# Engineering a minibinder against a MutS-like domain

The target was the DNA mismatch repair protein MutS-like N-terminal domain-containing protein from Bacillota.

Target sequence: MSKLLIQYEELKKKNSKKIYIFKVGIFYNILNEDARLVSKEIGLKLTDLSPELIKCGFPLSALEKYTNLLSEHHIEFEVVSNPASSPQNTSYDNIIKEIQGLDLNNTTCKEAFDILYNIQQKIKNIQ

Starting binder sequence: SDPVAGLSREERRAVVREYIRAEYAANGHNLEDPNDPFYVGPDGEPDYSNPVNASVWAEMTPAQRRASLRRLRRRLQ

The two are predicted to dock like this:
Amino acid sequence: MSKLLIQYEELKKKNSKKIYIFKVGIFYNILNEDARLVSKEIGLKLTDLSPELIKCGFPLSALEKYTNLLSEHHIEFEVVSNPASSPQNTSYDNIIKEIQGLDLNNTTCKEAFDILYNIQQKIKNIQ
Amino acid sequence: SDPVAGLSREERRAVVREYIRAEYAANGHNLEDPNDPFYVGPDGEPDYSNPVNASVWAEMTPAQRRASLRRLRRRLQ
């Protein structure tokens, strides 16, 4: 049994009313019964991974879109990741991580400028 | 030797595009299909002004980088 499935089952034991969203690579994944609910309600495609595991999901870049859709459908959810999940918790630490992860050798001057502009706007919204 | 060392910016972007394409395919999505909800157009270029996309190379493991480079080279043959 995969570590992800074990974690999912433990979370569902604690609170079965929430759906749980897991970061796996560049996708957020939703598992098993949570996946069936979300697929039915908002149309995400189900994928069979094994006899014990089905999933649906969306790319990391679409987090805001799909969490807004879940909220519109009155579906309670939790993103299962470290504490930087909310905009209020995306403080200076998250901004520093974005800068540290930026690969300027893989960006154009325009791309770098747009990133910096975004970072400035984020800092202004914290202050 | 490390085959991803010394890649140009354009070569690293091509490796990132291949990684993203493969990850979407593993999740049942085809970025080159206009009917896919995540379609990015015929050239498949990610929006690098989005910080999630801009950080993909840095967050890839060395093994993921090498595997993506091998897939990319195989497709170009």
């Amino acid at each position: 049994m995969s570590k992800l499935l074990i974690q999912y089952e433990e979370l569902k034991k604690k609170n079965s009313k929430k759906i749980y969203i897991f970061k796996v690579g560049i996708f957020y994944n939703i598992l098993n019964e949570d996946a069936r609910l979300v697929s039915k309600e908002i149309g995400l495609k189900l994928t069979d991974l094994s006899p014990e595991l089905i999933k649906c999901g969306f790319p990391l870049s679409a987090l805001e879109k799909y969490t807004n859709l879940l909220s519109e459908h009155h579906i309670e959810f939790e993103v299962v990741s470290n504490p930087a999940s909310s905009p209020q918790n995306t403080s200076y630490d998250n901004i520093i991580k974005e800068i540290q992860g930026l690969d300027l050798n893989n960006t154009t001057c325009k791309e770098a400028f747009d990133i910096l502009y975004n970072i400035q706007q984020k800092i202004k919204n914290i202050q | 030797s490390d085959p991803v060392a010394g890649l140009s910016r354009e070569e690293r972007r091509a490796v990132v595009r291949e990684y993203i394409r493969a990850e979407y395919a593993a999740n049942g999505h085809n970025l080159e299909d206009p009917n896919d909800p995540f379609y990015v157009g015929p050239d498949g270029e990610p929006d690098y002004s989005n910080p999630v996309n801009a950080s993909v190379w840095a967050e890839m493991t060395p093994a993921q980088r090498r595997a993506s480079l091998r897939r990319l080279r195989r497709r170009l043959q």

All structures and all effects on binding described here were computed, not measured.

## The loop and helix facing target Phe27

Step 1 made two substitutions in a binder loop, H29Y and F38W. His29 had rested against target Phe27, and Phe38 against target Pro59 and Tyr66. Our model estimated that the pair boosted binding, and both were carried forward. Tyr29 stayed on Phe27, Trp38 met Pro59 and Ala62 of the target, and the backbone of binder Gly28 gained a hydrogen bond to target Lys45. The larger aromatic side chains may have fitted this surface better, although neither could be credited alone.

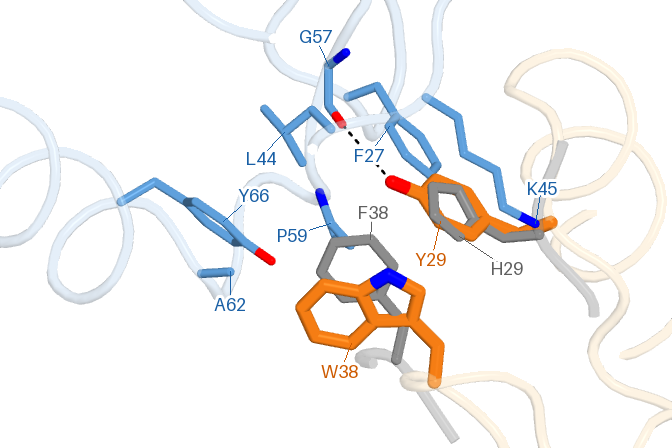
H29Y and F38W near target Phe27, Lys45, Pro59, Ala62 and Tyr66, with old side chains gray, new ones orange and target residues blue. Dashes in these pictures mark polar contacts in a single prediction; the text counts only contacts that most of the models share.

Step 2, Y29F, removed the hydroxyl from the binder ring that lay on target Phe27. Following this substitution, the binder was predicted to bind about as tightly as the best design so far, so Tyr29 stayed. Phe29 made the same contact, suggesting that the hydroxyl contributed little.

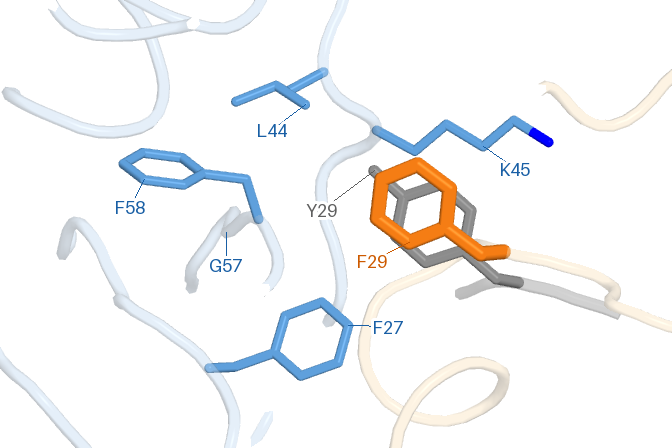
Y29F beside target Phe27, Leu44 and Lys45.

Step 3 combined R13L and N27Q in the binder's first helix. Arg13 had touched target Asn106 and hydrogen-bonded to its backbone, while Asn27 had touched target Phe27 and hydrogen-bonded to target Lys55. The computed consequence was that binding worsened greatly, and the pair was discarded. The variant could not be placed reliably on the target. Disrupted hydrogen bonds were a plausible cause, but this step did not separate the two substitutions.

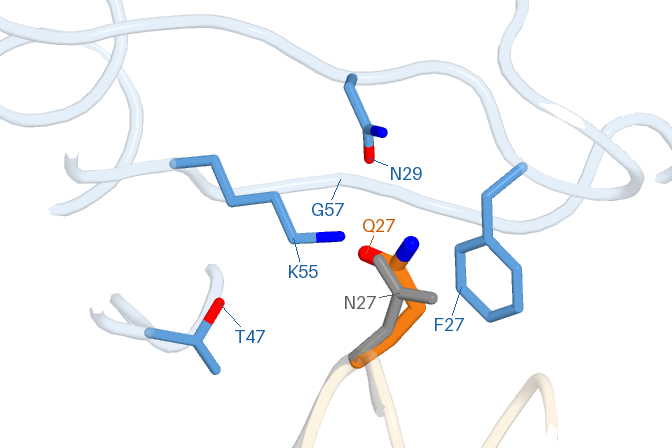
N27Q, overlaid on the earlier pose, near target Phe27, Asn29 and Lys55.

Step 4, Y24D, replaced a first-helix tyrosine that lay across target Ile26, Phe27 and Pro59. Our model estimated that this sharply diminished binding, and Tyr24 was retained. No dependable arrangement of the complex emerged. A short, charged aspartate probably could not cover these nonpolar side chains, and burying it would mean stripping away its bound water.

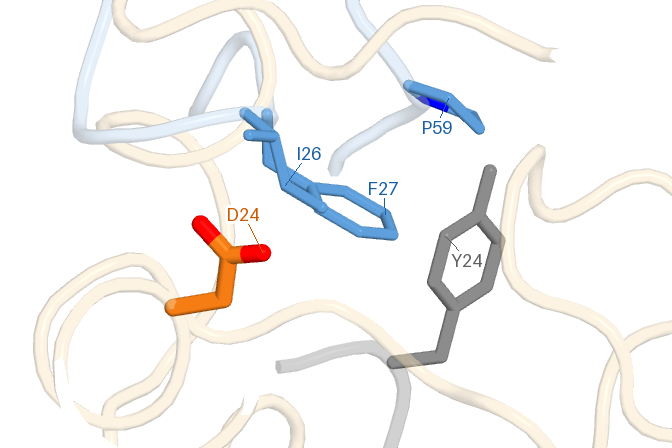
Y24D, superimposed on the earlier pose, with target Ile26, Phe27 and Pro59.

## The rim and the hydrophobic patch

Step 5, Y48F, altered a binder loop residue that only grazed target Glu111. With this substitution, the binder was expected to hold the target about as tightly as before, and the change was not adopted. The binder shifted position, and Phe48 had no persistent target contact. The glancing interaction had apparently been worth little.

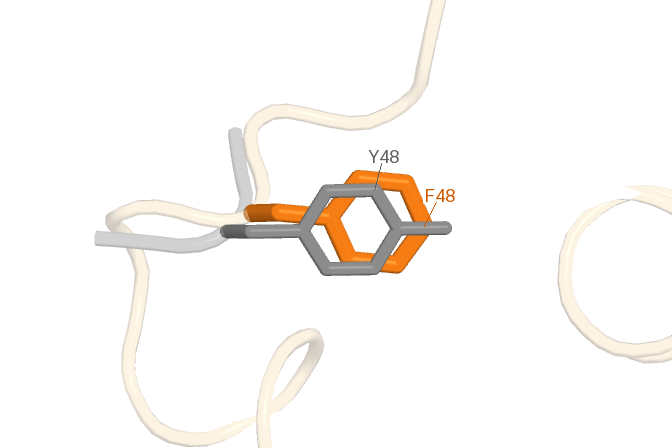
Y48F, with the old binder overlaid on the new pose and no target residue near enough to show.

Step 6, Y24T, put a small, branched side chain in place of the ring spanning target Ile26, Phe27 and Pro59. The predicted consequence was weaker binding, so the tyrosine stayed. Thr24 only brushed Phe27, and the binder moved, losing the bond from its Gly28 to target Lys45. Binder Tyr19, Glu23 and Tyr29 picked up contacts with target Ile26, Phe27 and Phe58, respectively, but these seemingly did not compensate for the missing ring.

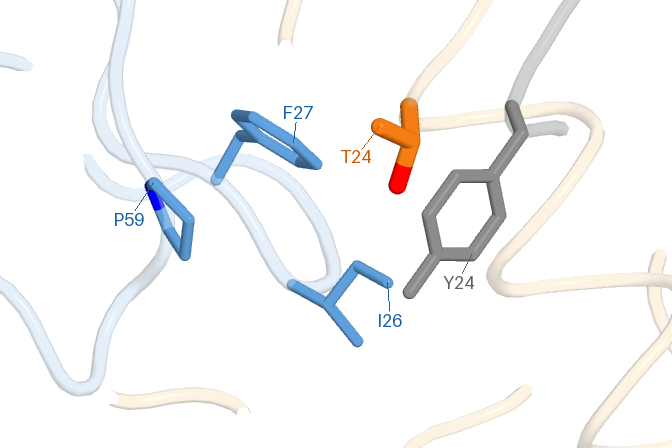
Y24T facing target Ile26, Phe27 and Pro59.

Step 7, E23D, shortened a first-helix side chain that leaned on target Ile26. The model estimated a large loss of binding, and Glu23 was kept. The variant had no well-defined position on the target. Because the charge was unchanged, the likely causes were aspartate's shorter reach and its lower tendency to form a helix.

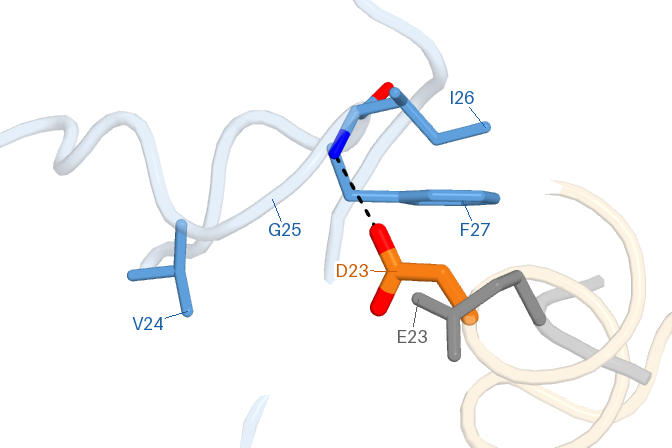
E23D near target Val24, Gly25, Ile26 and Phe27.

Step 8 paired Y24F with N27D. Binder Tyr24 had covered target Ile26, Phe27 and Pro59, and binder Asn27 had contacted Phe27 while hydrogen-bonding to target Lys55. After these substitutions, the binder was predicted to bind far less tightly, and neither was kept. No trustworthy complex was obtained. The lost hydroxyl, the new charge beside target Phe27, or both could have been responsible.

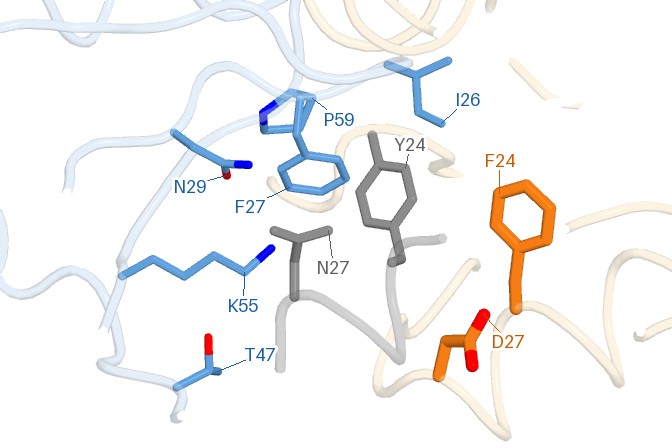
Y24F and N27D, placed on the earlier pose, among target Ile26, Phe27, Lys55 and Pro59.

Step 9, Y29Q, exchanged the loop ring resting on target Phe27 for a flexible amide. Its modelled effect was that binding worsened, so Tyr29 remained. Gln29 touched target Phe27, Phe58 and Pro59 and hydrogen-bonded to the backbone of target Gly57, while binder Asp36 bonded to target Ser61. However, binder Trp38 traded target Pro59 for Ile26, binder Val52 left target Leu60, and binder Gly28 lost its bond to target Lys45. An aromatic ring here probably supported the surrounding contacts, which would also explain why phenylalanine was tolerated.

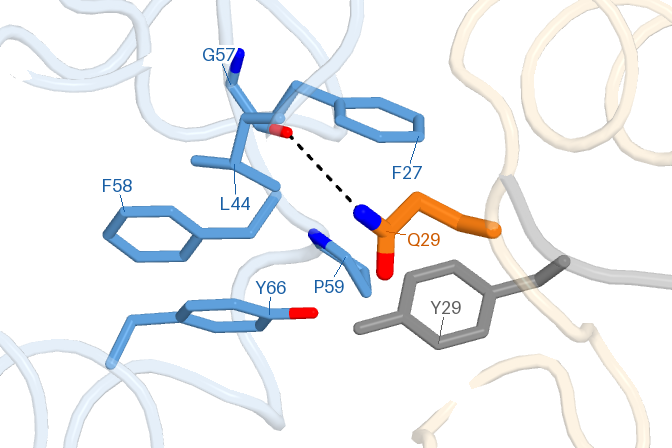
Y29Q, with the old binder overlaid on the new pose, near target Phe27, Gly57, Phe58 and Pro59.

Step 10 combined Y24V with A58L. Binder Tyr24 had spanned target Ile26, Phe27 and Pro59, and Ala58, in the binder's second helix, had touched target Gly101. Our model estimated that the pair greatly diminished binding, and both were dropped. The binder's placement became uncertain. Valine may have been too small for its site or leucine too bulky for the other, and their effects could not be separated.

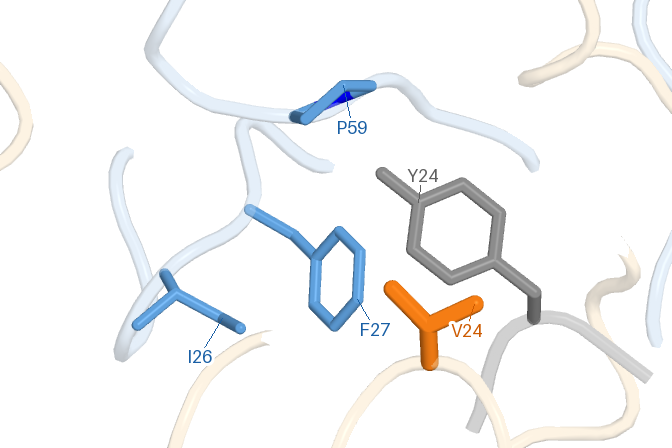
Y24V beside target Ile26, Phe27 and Pro59.

Step 11, Y24Q, placed a neutral polar side chain where tyrosine had met the same target patch. Following this change, the binder was expected to bind much less tightly, and Tyr24 again stayed. No reliable binding mode was found. Taken with aspartate and threonine, glutamine suggested that the patch called for a broad ring, and that avoiding charge was not enough.

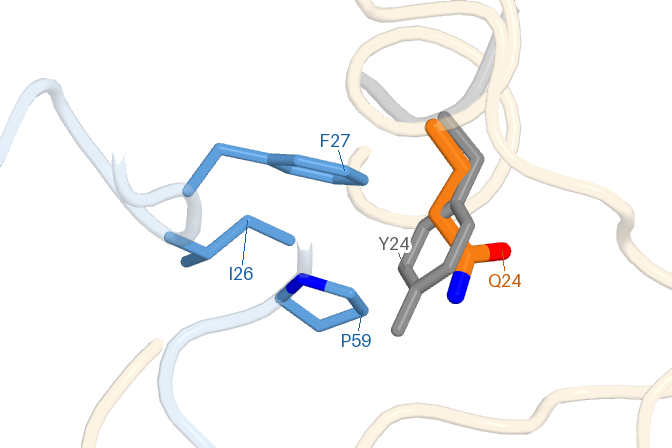
Y24Q, overlaid on the earlier pose, with target Ile26, Phe27 and Pro59.

Step 12, E23Q, removed the charge from the binder side chain lying against target Ile26. The computed result was that binding held roughly steady, so the best design so far kept Glu23. Gln23 preserved the contact, and binder Asn27 gained a hydrogen bond to target Asn29. Set beside E23D, this implied that length or helix preference mattered more here than charge.

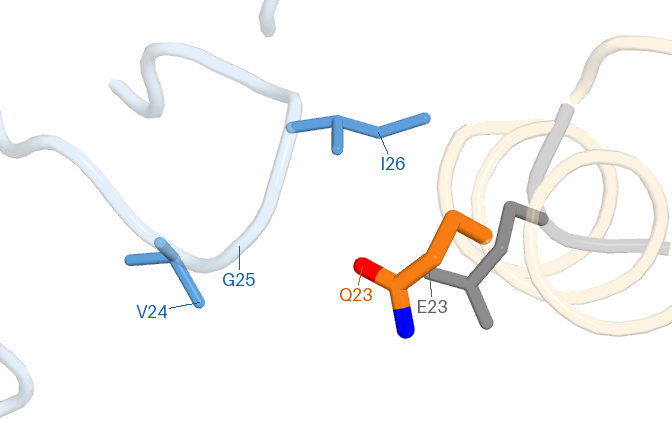
E23Q near target Val24, Gly25 and Ile26.

## The periphery and the target loop around Ser61

Step 13, N50D, introduced a charge at a binder loop position that lightly touched target Ser61. Our model estimated that it strengthened binding, and Asp50 was carried forward. Its contact with Ser61 remained marginal, but the binder repositioned and its Asn27 gained a hydrogen bond to target Asn29. That bond had also appeared in step 12 without a predicted benefit, so the contacts did not fully explain the gain.

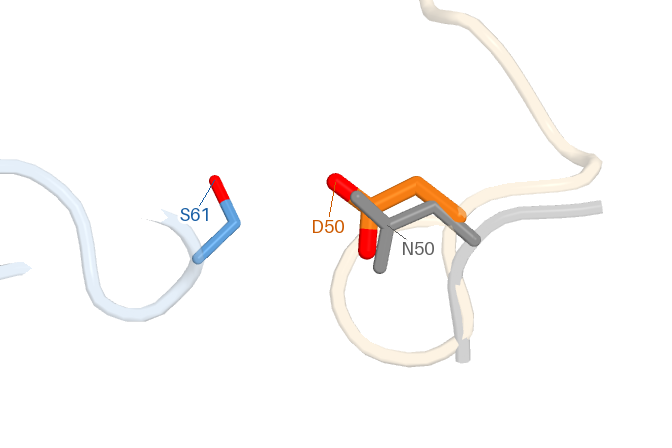
N50D beside target Ser61, with the old binder superimposed on the new pose.

Step 14 joined G6N with A26K. Binder Gly6 had no regular target partner, whereas the backbone of Ala26, in the binder's first helix, had hydrogen-bonded to target Lys55. With both substitutions, the binder was predicted to bind far more weakly, and the pair was set aside. The complex could not be modelled with confidence. Repulsion between the new lysine and target Lys55 was one possibility, although an effect of losing the flexible glycine could not be excluded.

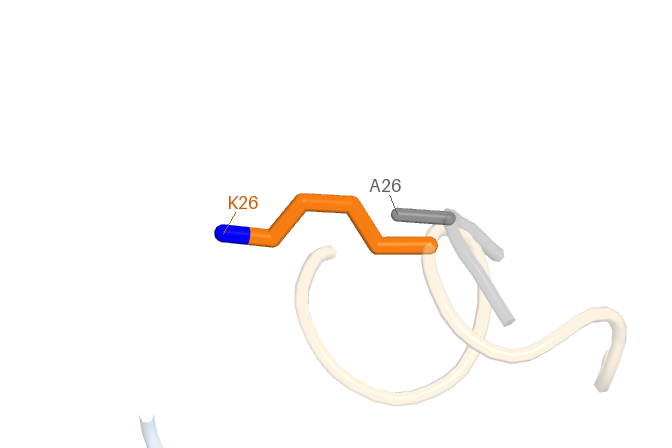
A26K, laid over the earlier pose, with no target residue close enough to appear.

Step 15, V40A, trimmed a binder loop residue that had no lasting contact with the target. Its predicted consequence was that binding improved, and it joined the best design so far. Ala40 also stayed clear of the target, but binder Val52 gained a contact with target Ile26. The effect was presumably indirect, perhaps because the smaller side chain let the loop settle differently.

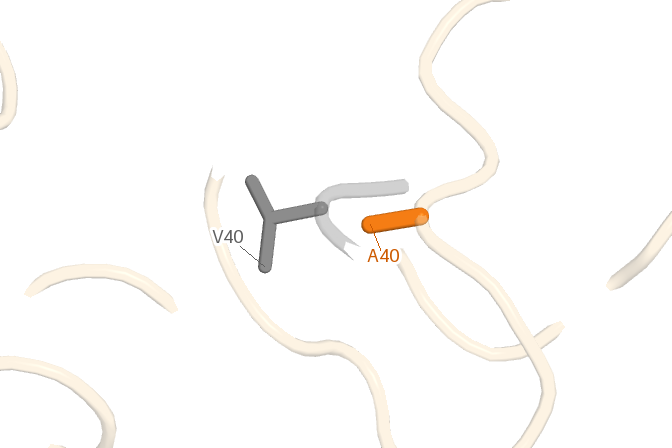
V40A, with no target residue within drawing range.

Step 16, G6R, added a long, charged side chain at a binder loop position without a stable target contact. The model estimated that binding was essentially unchanged, and Gly6 was retained. Arg6 found no consistent partner either and probably faced solvent. This tolerance hinted that A26K had caused the loss in step 14, without proving it.

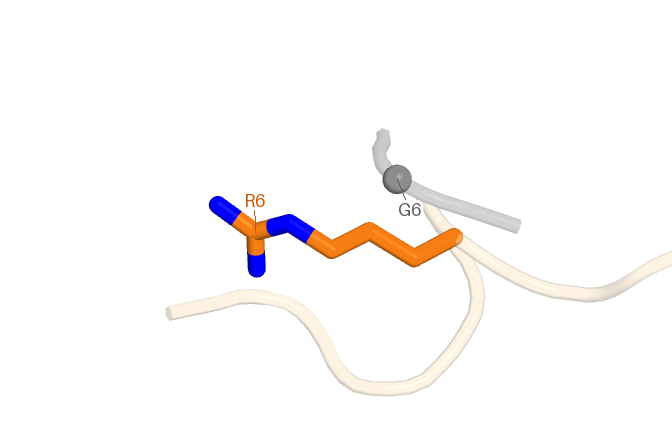
G6R, with no target residue nearby to display.

Step 17 combined N30S and V52A. Asn30, in a binder loop, had made no sustained target contact, while Val52, in the second helix, had nestled against target Ile26 and Leu60. Following these substitutions, the binder was expected to bind less tightly, and neither was adopted. Ser30 remained off the interface, Ala52 reached only Leu60, and binder Asn27 lost its bond to target Asn29. Reduced nonpolar contact at position 52 was a likely cause, though N30S may have contributed.

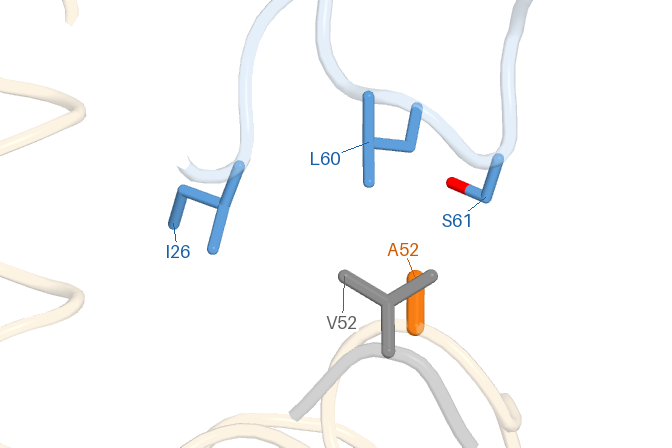
V52A near target Ile26, Leu60 and Ser61.

Step 18, D50E, lengthened the binder aspartate, which by then formed a hydrogen bond to target Ser61. The computed consequence was much weaker binding, so Asp50 stayed. Glu50 had no steady partner, the binder shifted, and its Val52 came away from target Ile26 and Leu60. Since asparagine and aspartate had both been accommodated, this site appeared to suit a short side chain.

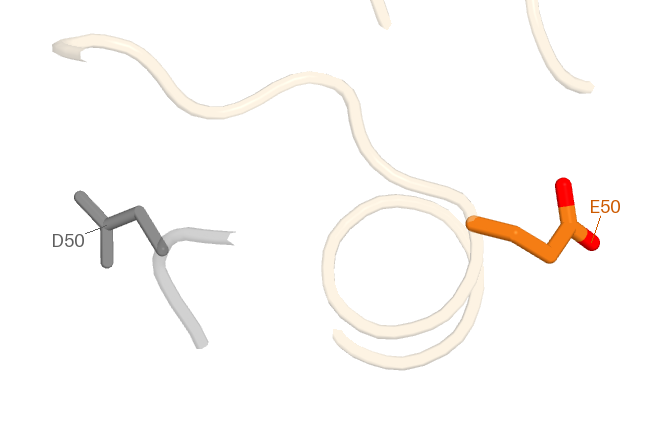
D50E, with the old binder placed on the new pose and no target residue near enough to draw.

## The polar site at target Asn29 and Lys55

Step 19 made N27Q alone. Binder Asn27 had rested on target Phe27 and hydrogen-bonded to target Asn29 and Lys55. Our model estimated that the substitution greatly diminished binding, and it was rejected. Gln27 kept the Phe27 and Asn29 interactions, and its backbone bonded to target Thr47, but the Lys55 bond disappeared. Binder Trp38 gained target Tyr66, while binder Val52 lost target Ile26. The extra methylene probably prevented the amide from bridging both polar partners, and this substitution could have been enough to explain step 3.

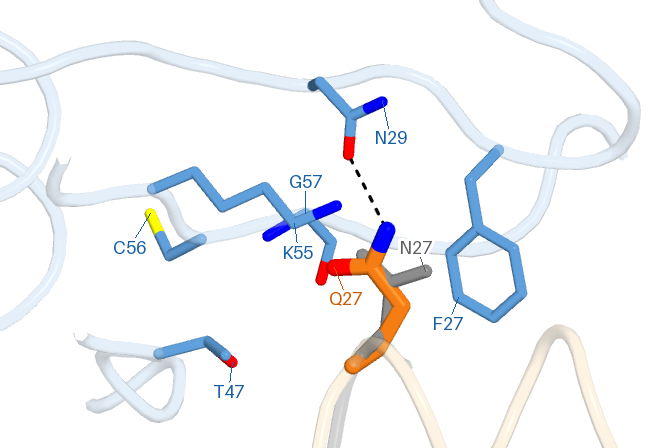
N27Q among target Phe27, Asn29, Thr47 and Lys55.

## The interface as a whole

The best design overall carried H29Y, F38W, V40A and N50D, and it was predicted to bind far better than the starting binder, with a confidently modelled interface.

Final binder sequence: SDPVAGLSREERRAVVREYIRAEYAANGYNLEDPNDPWYAGPDGEPDYSDPVNASVWAEMTPAQRRASLRRLRRRLQ

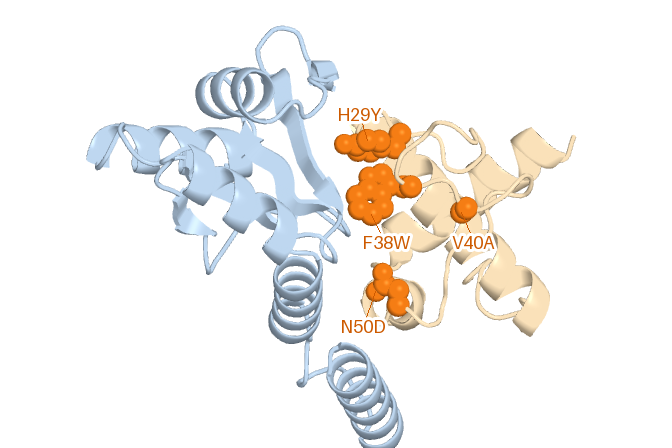
The final complex, with the target pale blue, the binder pale orange and side chains that differ from the start shown as orange spheres.

The predictions favored a binder that covered the target's nonpolar patch of Ile26, Phe27 and Pro59. Binder Tyr24 lay at its center, flanked by Ile20 and by a side chain as long as glutamate or glutamine at position 23. An aromatic residue at binder position 29, either tyrosine or phenylalanine, suited target Phe27. Binder Trp38 extended the coverage over target Pro59 and Ala62, and binder Val52 over target Ile26 and Leu60, although neither position was varied alone.

Around this patch, the predictions favored short polar side chains: binder Asn27 for target Asn29 and Lys55, and binder Asp50 for target Ser61. The backbone of binder Gly28 added a bond to target Lys45, and alanine was preferred to valine at binder position 40, outside the interface. They disfavored small or nonaromatic polar replacements for Tyr24, glutamine at position 29, a shorter side chain at position 23, and longer ones at positions 27 and 50. At those last three binder positions, a difference of one methylene was enough to cause a large predicted loss of binding.